# Minibinder variants against an Enterobacterales lysis protein

The target is a lysis protein from Enterobacterales.

Target sequence: MLSPSVIATVSLAVAVIDRIFFQRKQVIILNIGDSTDRGRAMAFPVMFKNKVHPLKGALIEYWLRDTNNPTTVINGKARTLDISKKGVNEEYLLIDKKYLTSGAWELHVRVTHGNCRWNPLYRLFPVQSHRQKSYSIQVGDK

Starting binder sequence: GDDELRHEVVETPSEDGEHIVVTVELFDPNGNKLITVTFIVPVREPLPSDAENRAMVLDAYRRAQ

Modelled complex:
Amino acid sequence: MLSPSVIATVSLAVAVIDRIFFQRKQVIILNIGDSTDRGRAMAFPVMFKNKVHPLKGALIEYWLRDTNNPTTVINGKARTLDISKKGVNEEYLLIDKKYLTSGAWELHVRVTHGNCRWNPLYRLFPVQSHRQKSYSIQVGDK
Amino acid sequence: GDDELRHEVVETPSEDGEHIVVTVELFDPNGNKLITVTFIVPVREPLPSDAENRAMVLDAYRRAQ
């Protein structure tokens, strides 16, 4: 015999187990491409798959870390993914060349979101996807 | 072939007013969206031509295969 309190307890346990152990991700970073020089900035193409529509409240953060001096980090301007559509998307992430020096750098890209249709715990405890790519960057004339 | 694929371009000012956000979508002949590419152009710079936008989104589509 299933009482309402047993049903509520099992439902909560399922939601907690789902959030902690399965960590359902609705955005998957597929690829970080080669950098391009955009004059004042370097542009980094990031390809990702968005499994939901619309994707609301998702945040994309990115930074370059100097491989030879890991305490040196250049942060990019964080962006929301509210304009990203379901399916495969590519975004160009900009880093101002003013802050760059020639050398070996590692780009990190992180997407944080709380989208889950049936489990509201994801809104309280968002999930993250992270990917990185190393670059040899030359800073000079365009 | 690639000639059967259709693209659409949307250009939107950025929040800081110094850039234009360009969104290029690629569709199959049935109208299904294949890929979306988004990039930012400074307002002082010329926007990409329609041919350049098409080449960019087709290249992204090929890389996603």

Every structure and binding outcome here is a computed prediction, and none comes from measurement.

## Round 1

Is a colleague right to expect Val21Ile/Glu45Gly to bind more poorly than the starting design, our first baseline?

Yes, predicted binding is weaker, so the baseline stays. Neither binder Val21, in strand 2, nor Glu45, in a loop, has a steady target contact, yet the variant has no reliably modelled pose. The contacts do not explain the loss.

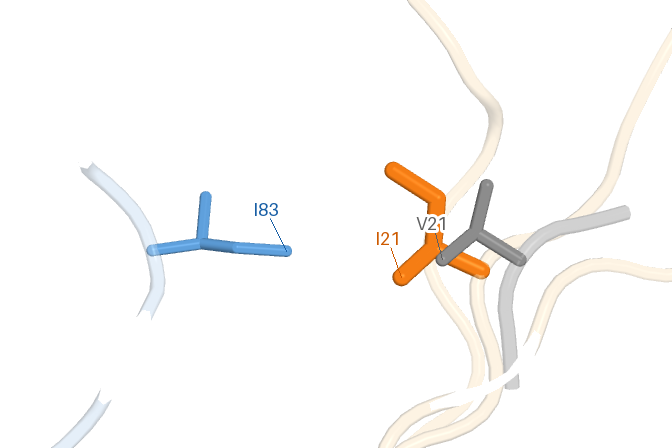
Val21Ile near target Ile83, with the old side chain gray, the new one orange and the target residue blue. The close-ups each come from a single predicted structure, whose polar contacts are dashed; the discussion ignores those that don't recur across predictions.

## Round 2

Is Pro42Tyr predicted to make a better binder, a worse one or an equivalent one?

A worse one, and it is set aside. Binder Pro42, in strand 3, makes no consistent contact with the target. With tyrosine there, the binder's placement becomes uncertain, for reasons the contacts do not reveal.

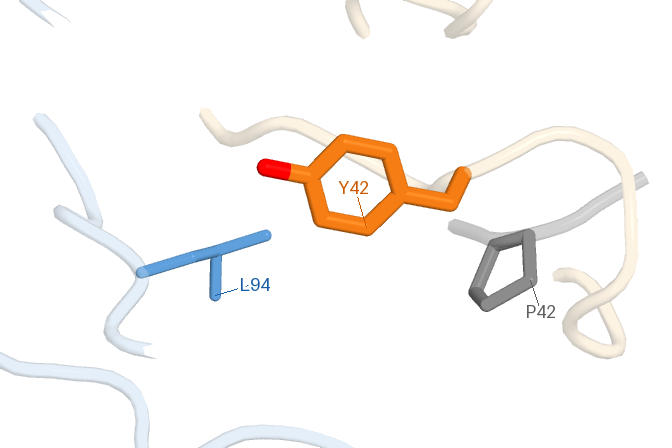
Pro42Tyr, with target Leu94.

## Round 3

Does Thr36Ser compromise predicted binding relative to the baseline?

No, it is a large predicted improvement and becomes the baseline. Binder Thr36, in strand 3, forms backbone hydrogen bonds with target Val88 and Glu90, pairing strand with strand. Serine keeps these and adds a hydrogen bond to target Asn89. Shedding threonine's methyl group may let the hydroxyl find a better orientation.

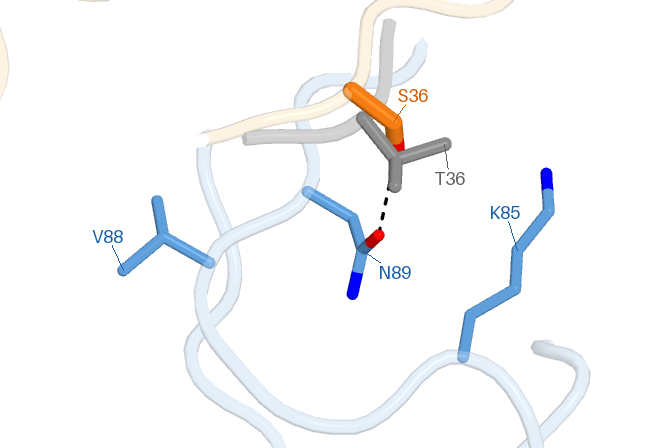
Thr36Ser, with target Lys85, Val88 and Asn89.

## Round 4

Is modelled binding better after Thr38Lys/Phe39Tyr, or not?

It is predicted to be far worse, and both mutations are dropped. In strand 3, binder Thr38 pairs with the backbone of target Glu90 and Tyr92 and rests against Glu91, while binder Phe39 leans on target Tyr92. The variant finds no dependable pose. Losing threonine's strand-favoring branch or adding a hydroxyl to the ring could be responsible.

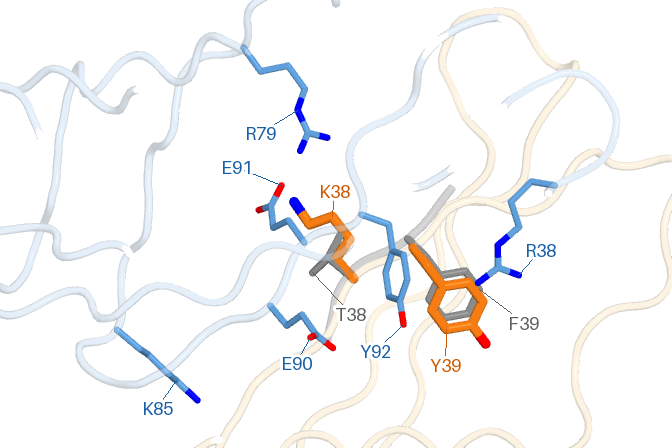
Thr38Lys/Phe39Tyr, with target residues including Glu90, Glu91 and Tyr92.

## Round 5

Consider Ser36Tyr/Thr38Lys. Does it raise, lower or preserve predicted binding?

It lowers predicted binding, so the baseline holds. Binder Tyr36 lies against target Asn89 and hydrogen-bonds to Glu91 and the Asp82 backbone. Binder Lys38 keeps threonine's contacts and adds salt bridges to target Asp82 and Glu91. However, position 36 loses its backbone pairing with target Val88, and binder Val37 no longer rests on target Glu90. Close strand pairing may matter more than the added side-chain contacts.

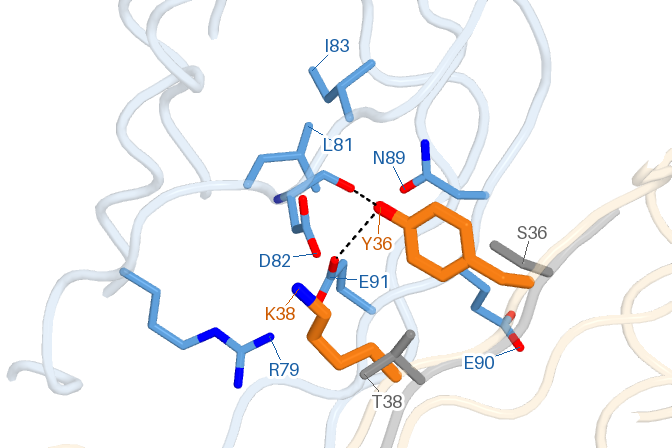
Ser36Tyr/Thr38Lys, with target residues including Asp82, Asn89, Glu90 and Glu91.

## Round 6

Might Ile35Asn/Ile40Met make this a weaker binder?

Yes, it is predicted to be much weaker and is not kept. In strand 3, binder Ile35 touches target Val88, and binder Ile40 touches target Leu94. The variant cannot be placed reliably. Polar asparagine seems a poor partner for valine, and methionine is more flexible than isoleucine, but neither mutation is tested alone.

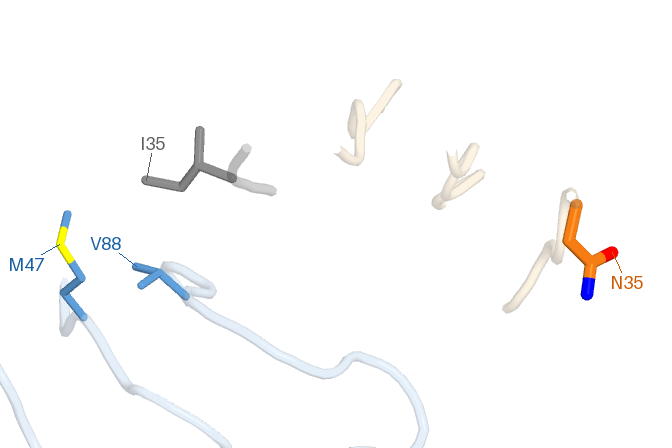
Ile35Asn laid onto the earlier design's pose, with target Met47 and Val88.

## Round 7

A colleague expects Ile40Pro to bind more poorly than the baseline. Does the prediction agree?

Yes, by a wide margin, so the baseline stands. Binder Ile40 sits against target Leu94, whereas the proline variant has no convincing bound arrangement. Proline shortens the side chain and restricts the backbone, which this version of strand 3 may accommodate poorly.

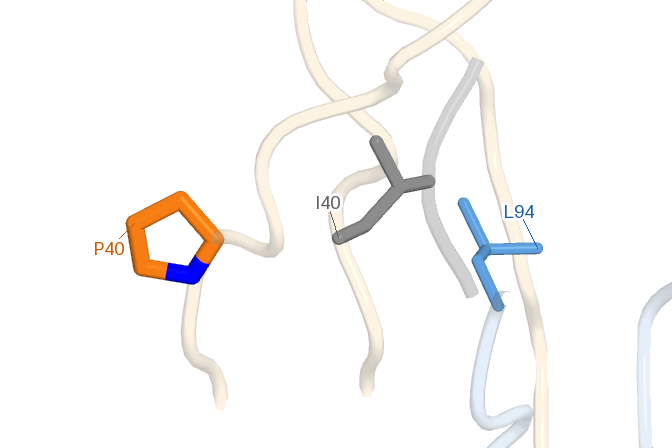
Ile40Pro laid onto the earlier design's pose, with target Leu94.

## Round 8

How does Val37Lys rate: better, worse or equivalent?

Far worse in predicted binding, and it is discarded. Binder Val37, in strand 3, nestles against target Glu90 and Tyr92. Lysine could in principle pair with the glutamate, but no trustworthy pose emerges. The site probably favors a compact, nonpolar side chain that supports the strand.

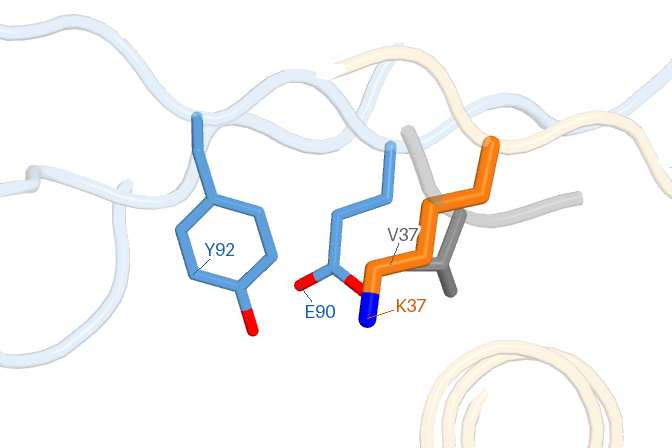
Val37Lys, with target Glu90 and Tyr92.

## Round 9

Does Ser36Tyr/Thr38Met compromise binding relative to the baseline?

Yes, predicted binding falls sharply, and the baseline remains. Binder Ser36 and Thr38 supply the backbone pairing with target Val88, Glu90 and Tyr92, and the variant has no settled pose. As in round 5, enlarging both side chains may crowd the paired strands. Alongside Tyr36, methionine fares worse than lysine, perhaps because it cannot form salt bridges.

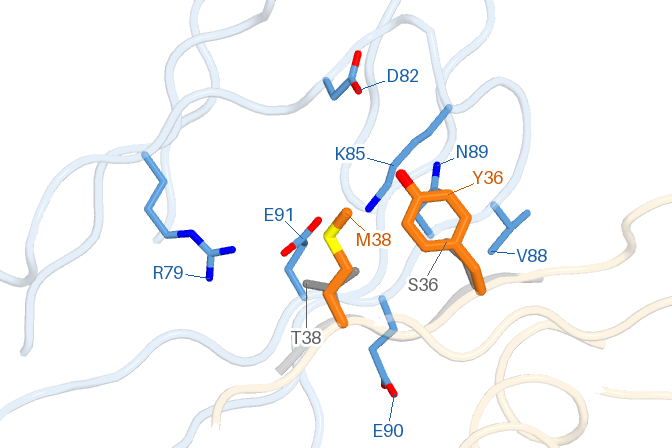
Ser36Tyr/Thr38Met laid onto the earlier design's pose, with target residues including Val88, Asn89, Glu90 and Glu91.

## Round 10

Is binding expected to be better after Val37Arg/Ala64Trp, or not?

It is expected to be far worse, and neither mutation is kept. Binder Val37 contacts target Glu90 and Tyr92, and Ala64, in the binder's helix, contacts target Met47. The variant's placement is unreliable. Arginine may repeat lysine's difficulty at position 37, and tryptophan may be too bulky, but their effects cannot be separated.

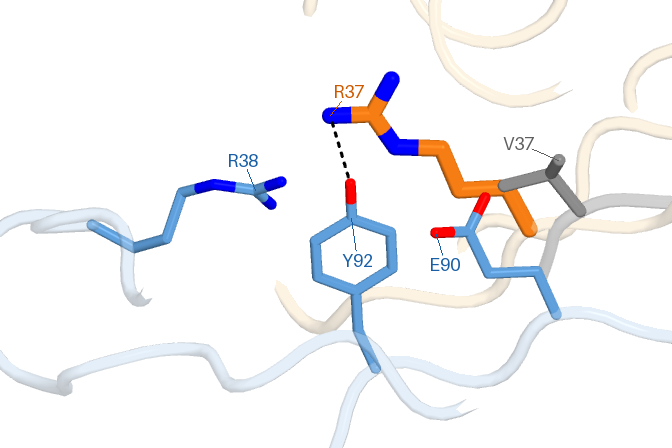
Val37Arg, with target Arg38, Glu90 and Tyr92.

## Round 11

Consider Ile40Pro/Pro42Tyr. Does it raise, lower or preserve binding?

It raises predicted binding, and both mutations join Ser36 in the baseline. Binder Pro40 retains isoleucine's contact with target Leu94. Binder Tyr42 lies against target Arg40, a contact that proline lacks, and aromatic rings suit arginine's flat charged group.

Each mutation loses alone, in rounds 2 and 7, although round 2 also lacks Ser36. They appear to depend on each other: moving the proline from 42 to 40 may shape the strand so that the ring reaches its partner.

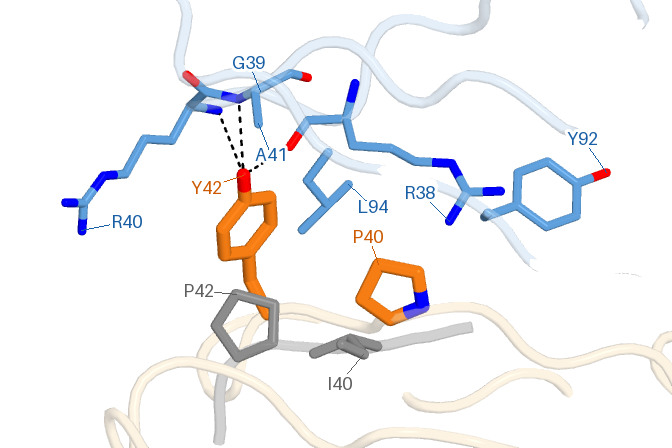
Ile40Pro/Pro42Tyr, with target residues including Arg40, Tyr92 and Leu94.

## Round 12

Could you say whether Glu15Trp weakens the binder?

Predicted binding is about the same, so the baseline keeps Glu15. Neither side chain at this binder loop position touches the target steadily, which may be why so large a chemical change matters little.

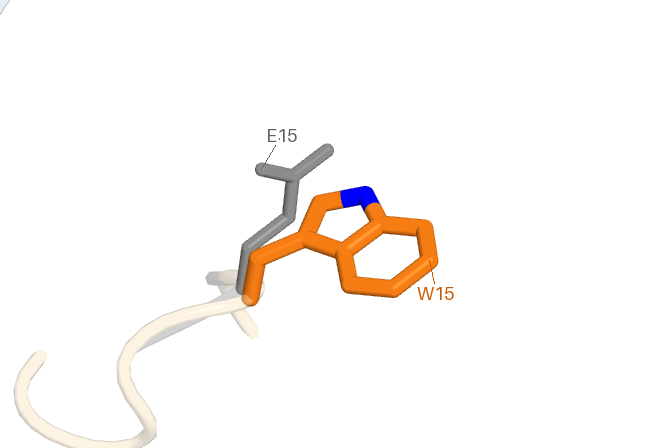
Glu15Trp, with the old binder laid onto the new pose and no target residue close enough to draw.

## Round 13

Is it true, as a colleague thinks, that Glu18Trp binds more poorly than the baseline?

Yes, the prediction is far poorer, and Glu18 stays. This binder loop residue has no persistent target contact, yet tryptophan leaves the complex without a credible pose. Direct contacts offer no explanation, though the loop's shape or charge might matter.

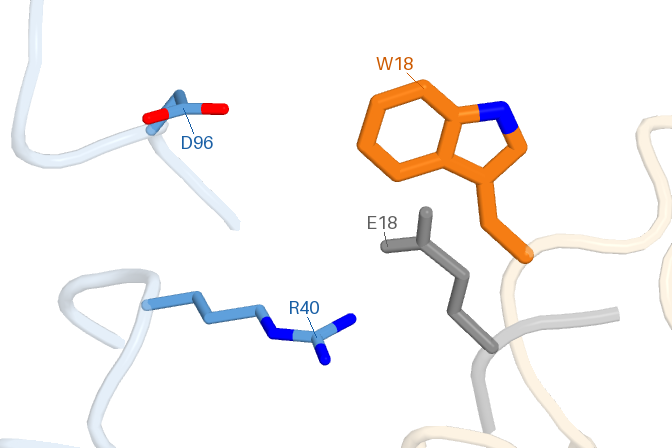
Glu18Trp, with target Arg40 and Asp96.

## Round 14

Evaluate Phe39Leu: better binder, worse binder or equivalent?

It is predicted to be better and becomes the baseline. Binder Leu39 presses against target Tyr92, as phenylalanine does, so this strand 3 contact does not require an aromatic ring. Smaller leucine may fit more comfortably, though the unchanged partner leaves the reason open.

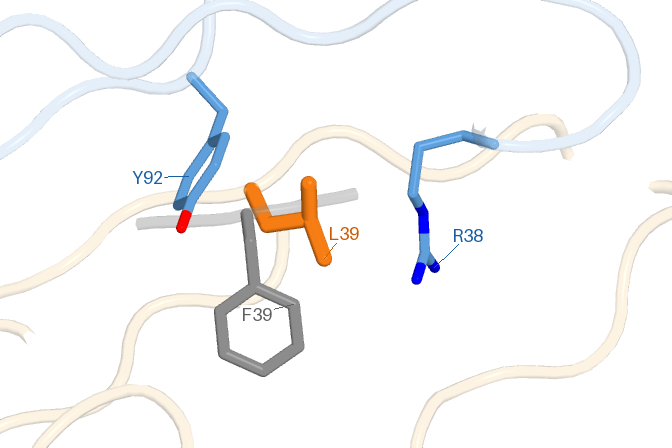
Phe39Leu, with target Arg38 and Tyr92.

## Round 15

Does Pro40Ser compromise modelled binding?

Yes, modelled binding weakens, and proline stays. In this baseline, binder Pro40 fits against target Tyr92 and Leu94, while serine only grazes Leu94. A small polar side chain probably covers this hydrophobic patch less well than proline or isoleucine.

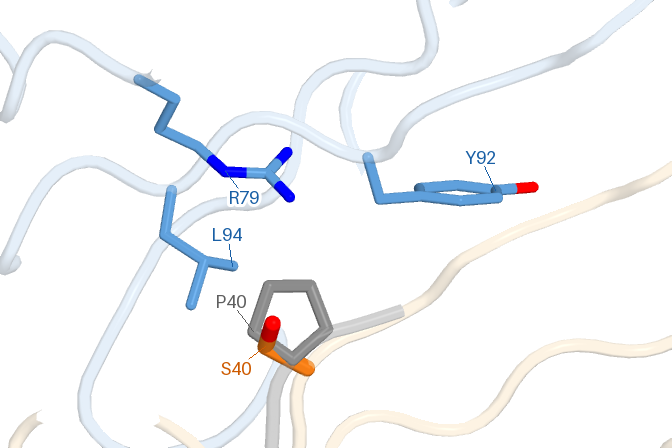
Pro40Ser, with target Arg79, Tyr92 and Leu94.

## Round 16

Is binding better after Tyr42Phe, or not?

Predicted binding is essentially unchanged, and the baseline retains tyrosine. Binder Phe42 keeps the contact with target Arg40 and also reaches Ala41 and Leu94, without evident benefit. This suggests that the ring does the work and the hydroxyl is dispensable.

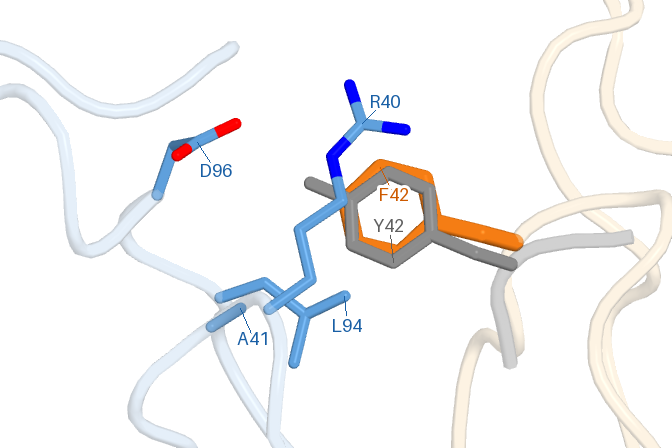
Tyr42Phe, with target Arg40, Ala41, Leu94 and Asp96.

## Round 17

Consider Asp16Ser/Val37Lys. Does it raise, lower or preserve binding?

It greatly lowers predicted binding and is rejected. Binder Asp16, in a loop, forms a salt bridge with target Lys77, and binder Val37 rests on target Glu90 and Tyr92. No reliable pose remains. Serine cannot make that salt bridge, but Val37Lys alone is very damaging in round 8 and may account for the loss.

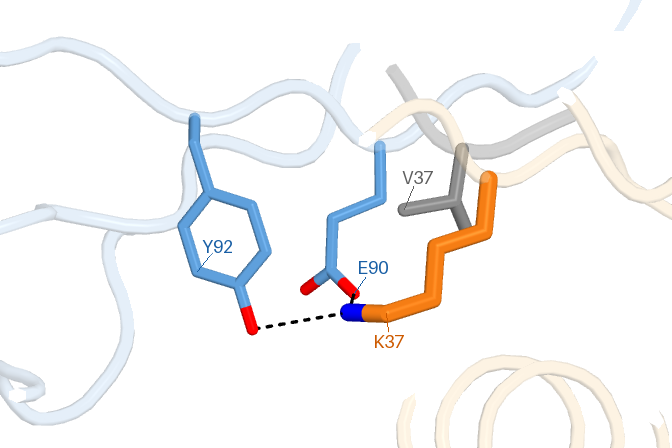
Val37Lys, with target Glu90 and Tyr92.

## What the target wants

The best design is the round 14 baseline, Thr36Ser/Phe39Leu/Ile40Pro/Pro42Tyr. Its interface is confidently modelled, and it is predicted to bind far better than the start.

Final binder sequence: GDDELRHEVVETPSEDGEHIVVTVELFDPNGNKLISVTLPVYVREPLPSDAENRAMVLDAYRRAQ

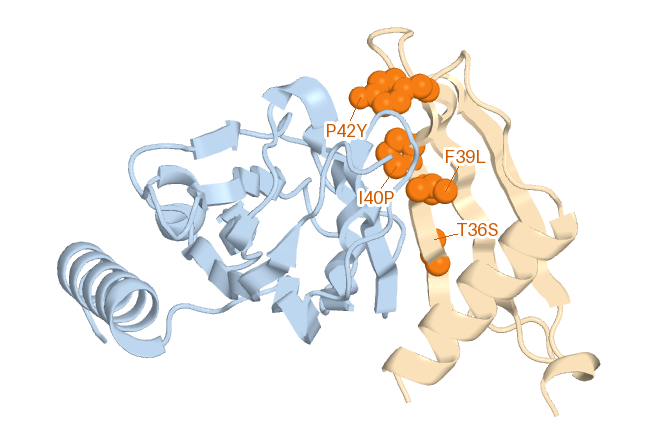
The final complex, with the target pale blue, the binder pale orange and the side chains that differ from the start as orange spheres.

The predictions favor a binder whose strand 3 pairs, through the backbone of positions 36 and 38, with target Val88, Glu90 and Tyr92. Small hydroxyl-bearing residues do best among those tried: serine at 36 and threonine at 38. Serine's bond to target Asn89 is absent from the final model, so it may not be the whole reason for that preference.

Nonpolar binder side chains are favored alongside: Ile35 on target Val88, Val37 on target Glu90 and Tyr92, and Leu39 on target Tyr92. Binder Pro40 covers target Tyr92 and Leu94, and is favored when an aromatic ring at 42 meets target Arg40.

The binder's helix adds Met56 against target Tyr92 and Ala64 against target Met47. Salt bridges join binder Arg63 to target Glu90 and binder Asp16 to target Lys77. None of these supporting residues is tested alone.

The predictions disfavor long, positively charged side chains at binder position 37, bulk at both 36 and 38, serine at 40, tryptophan at 18, and extra side-chain contacts gained at the expense of backbone pairing.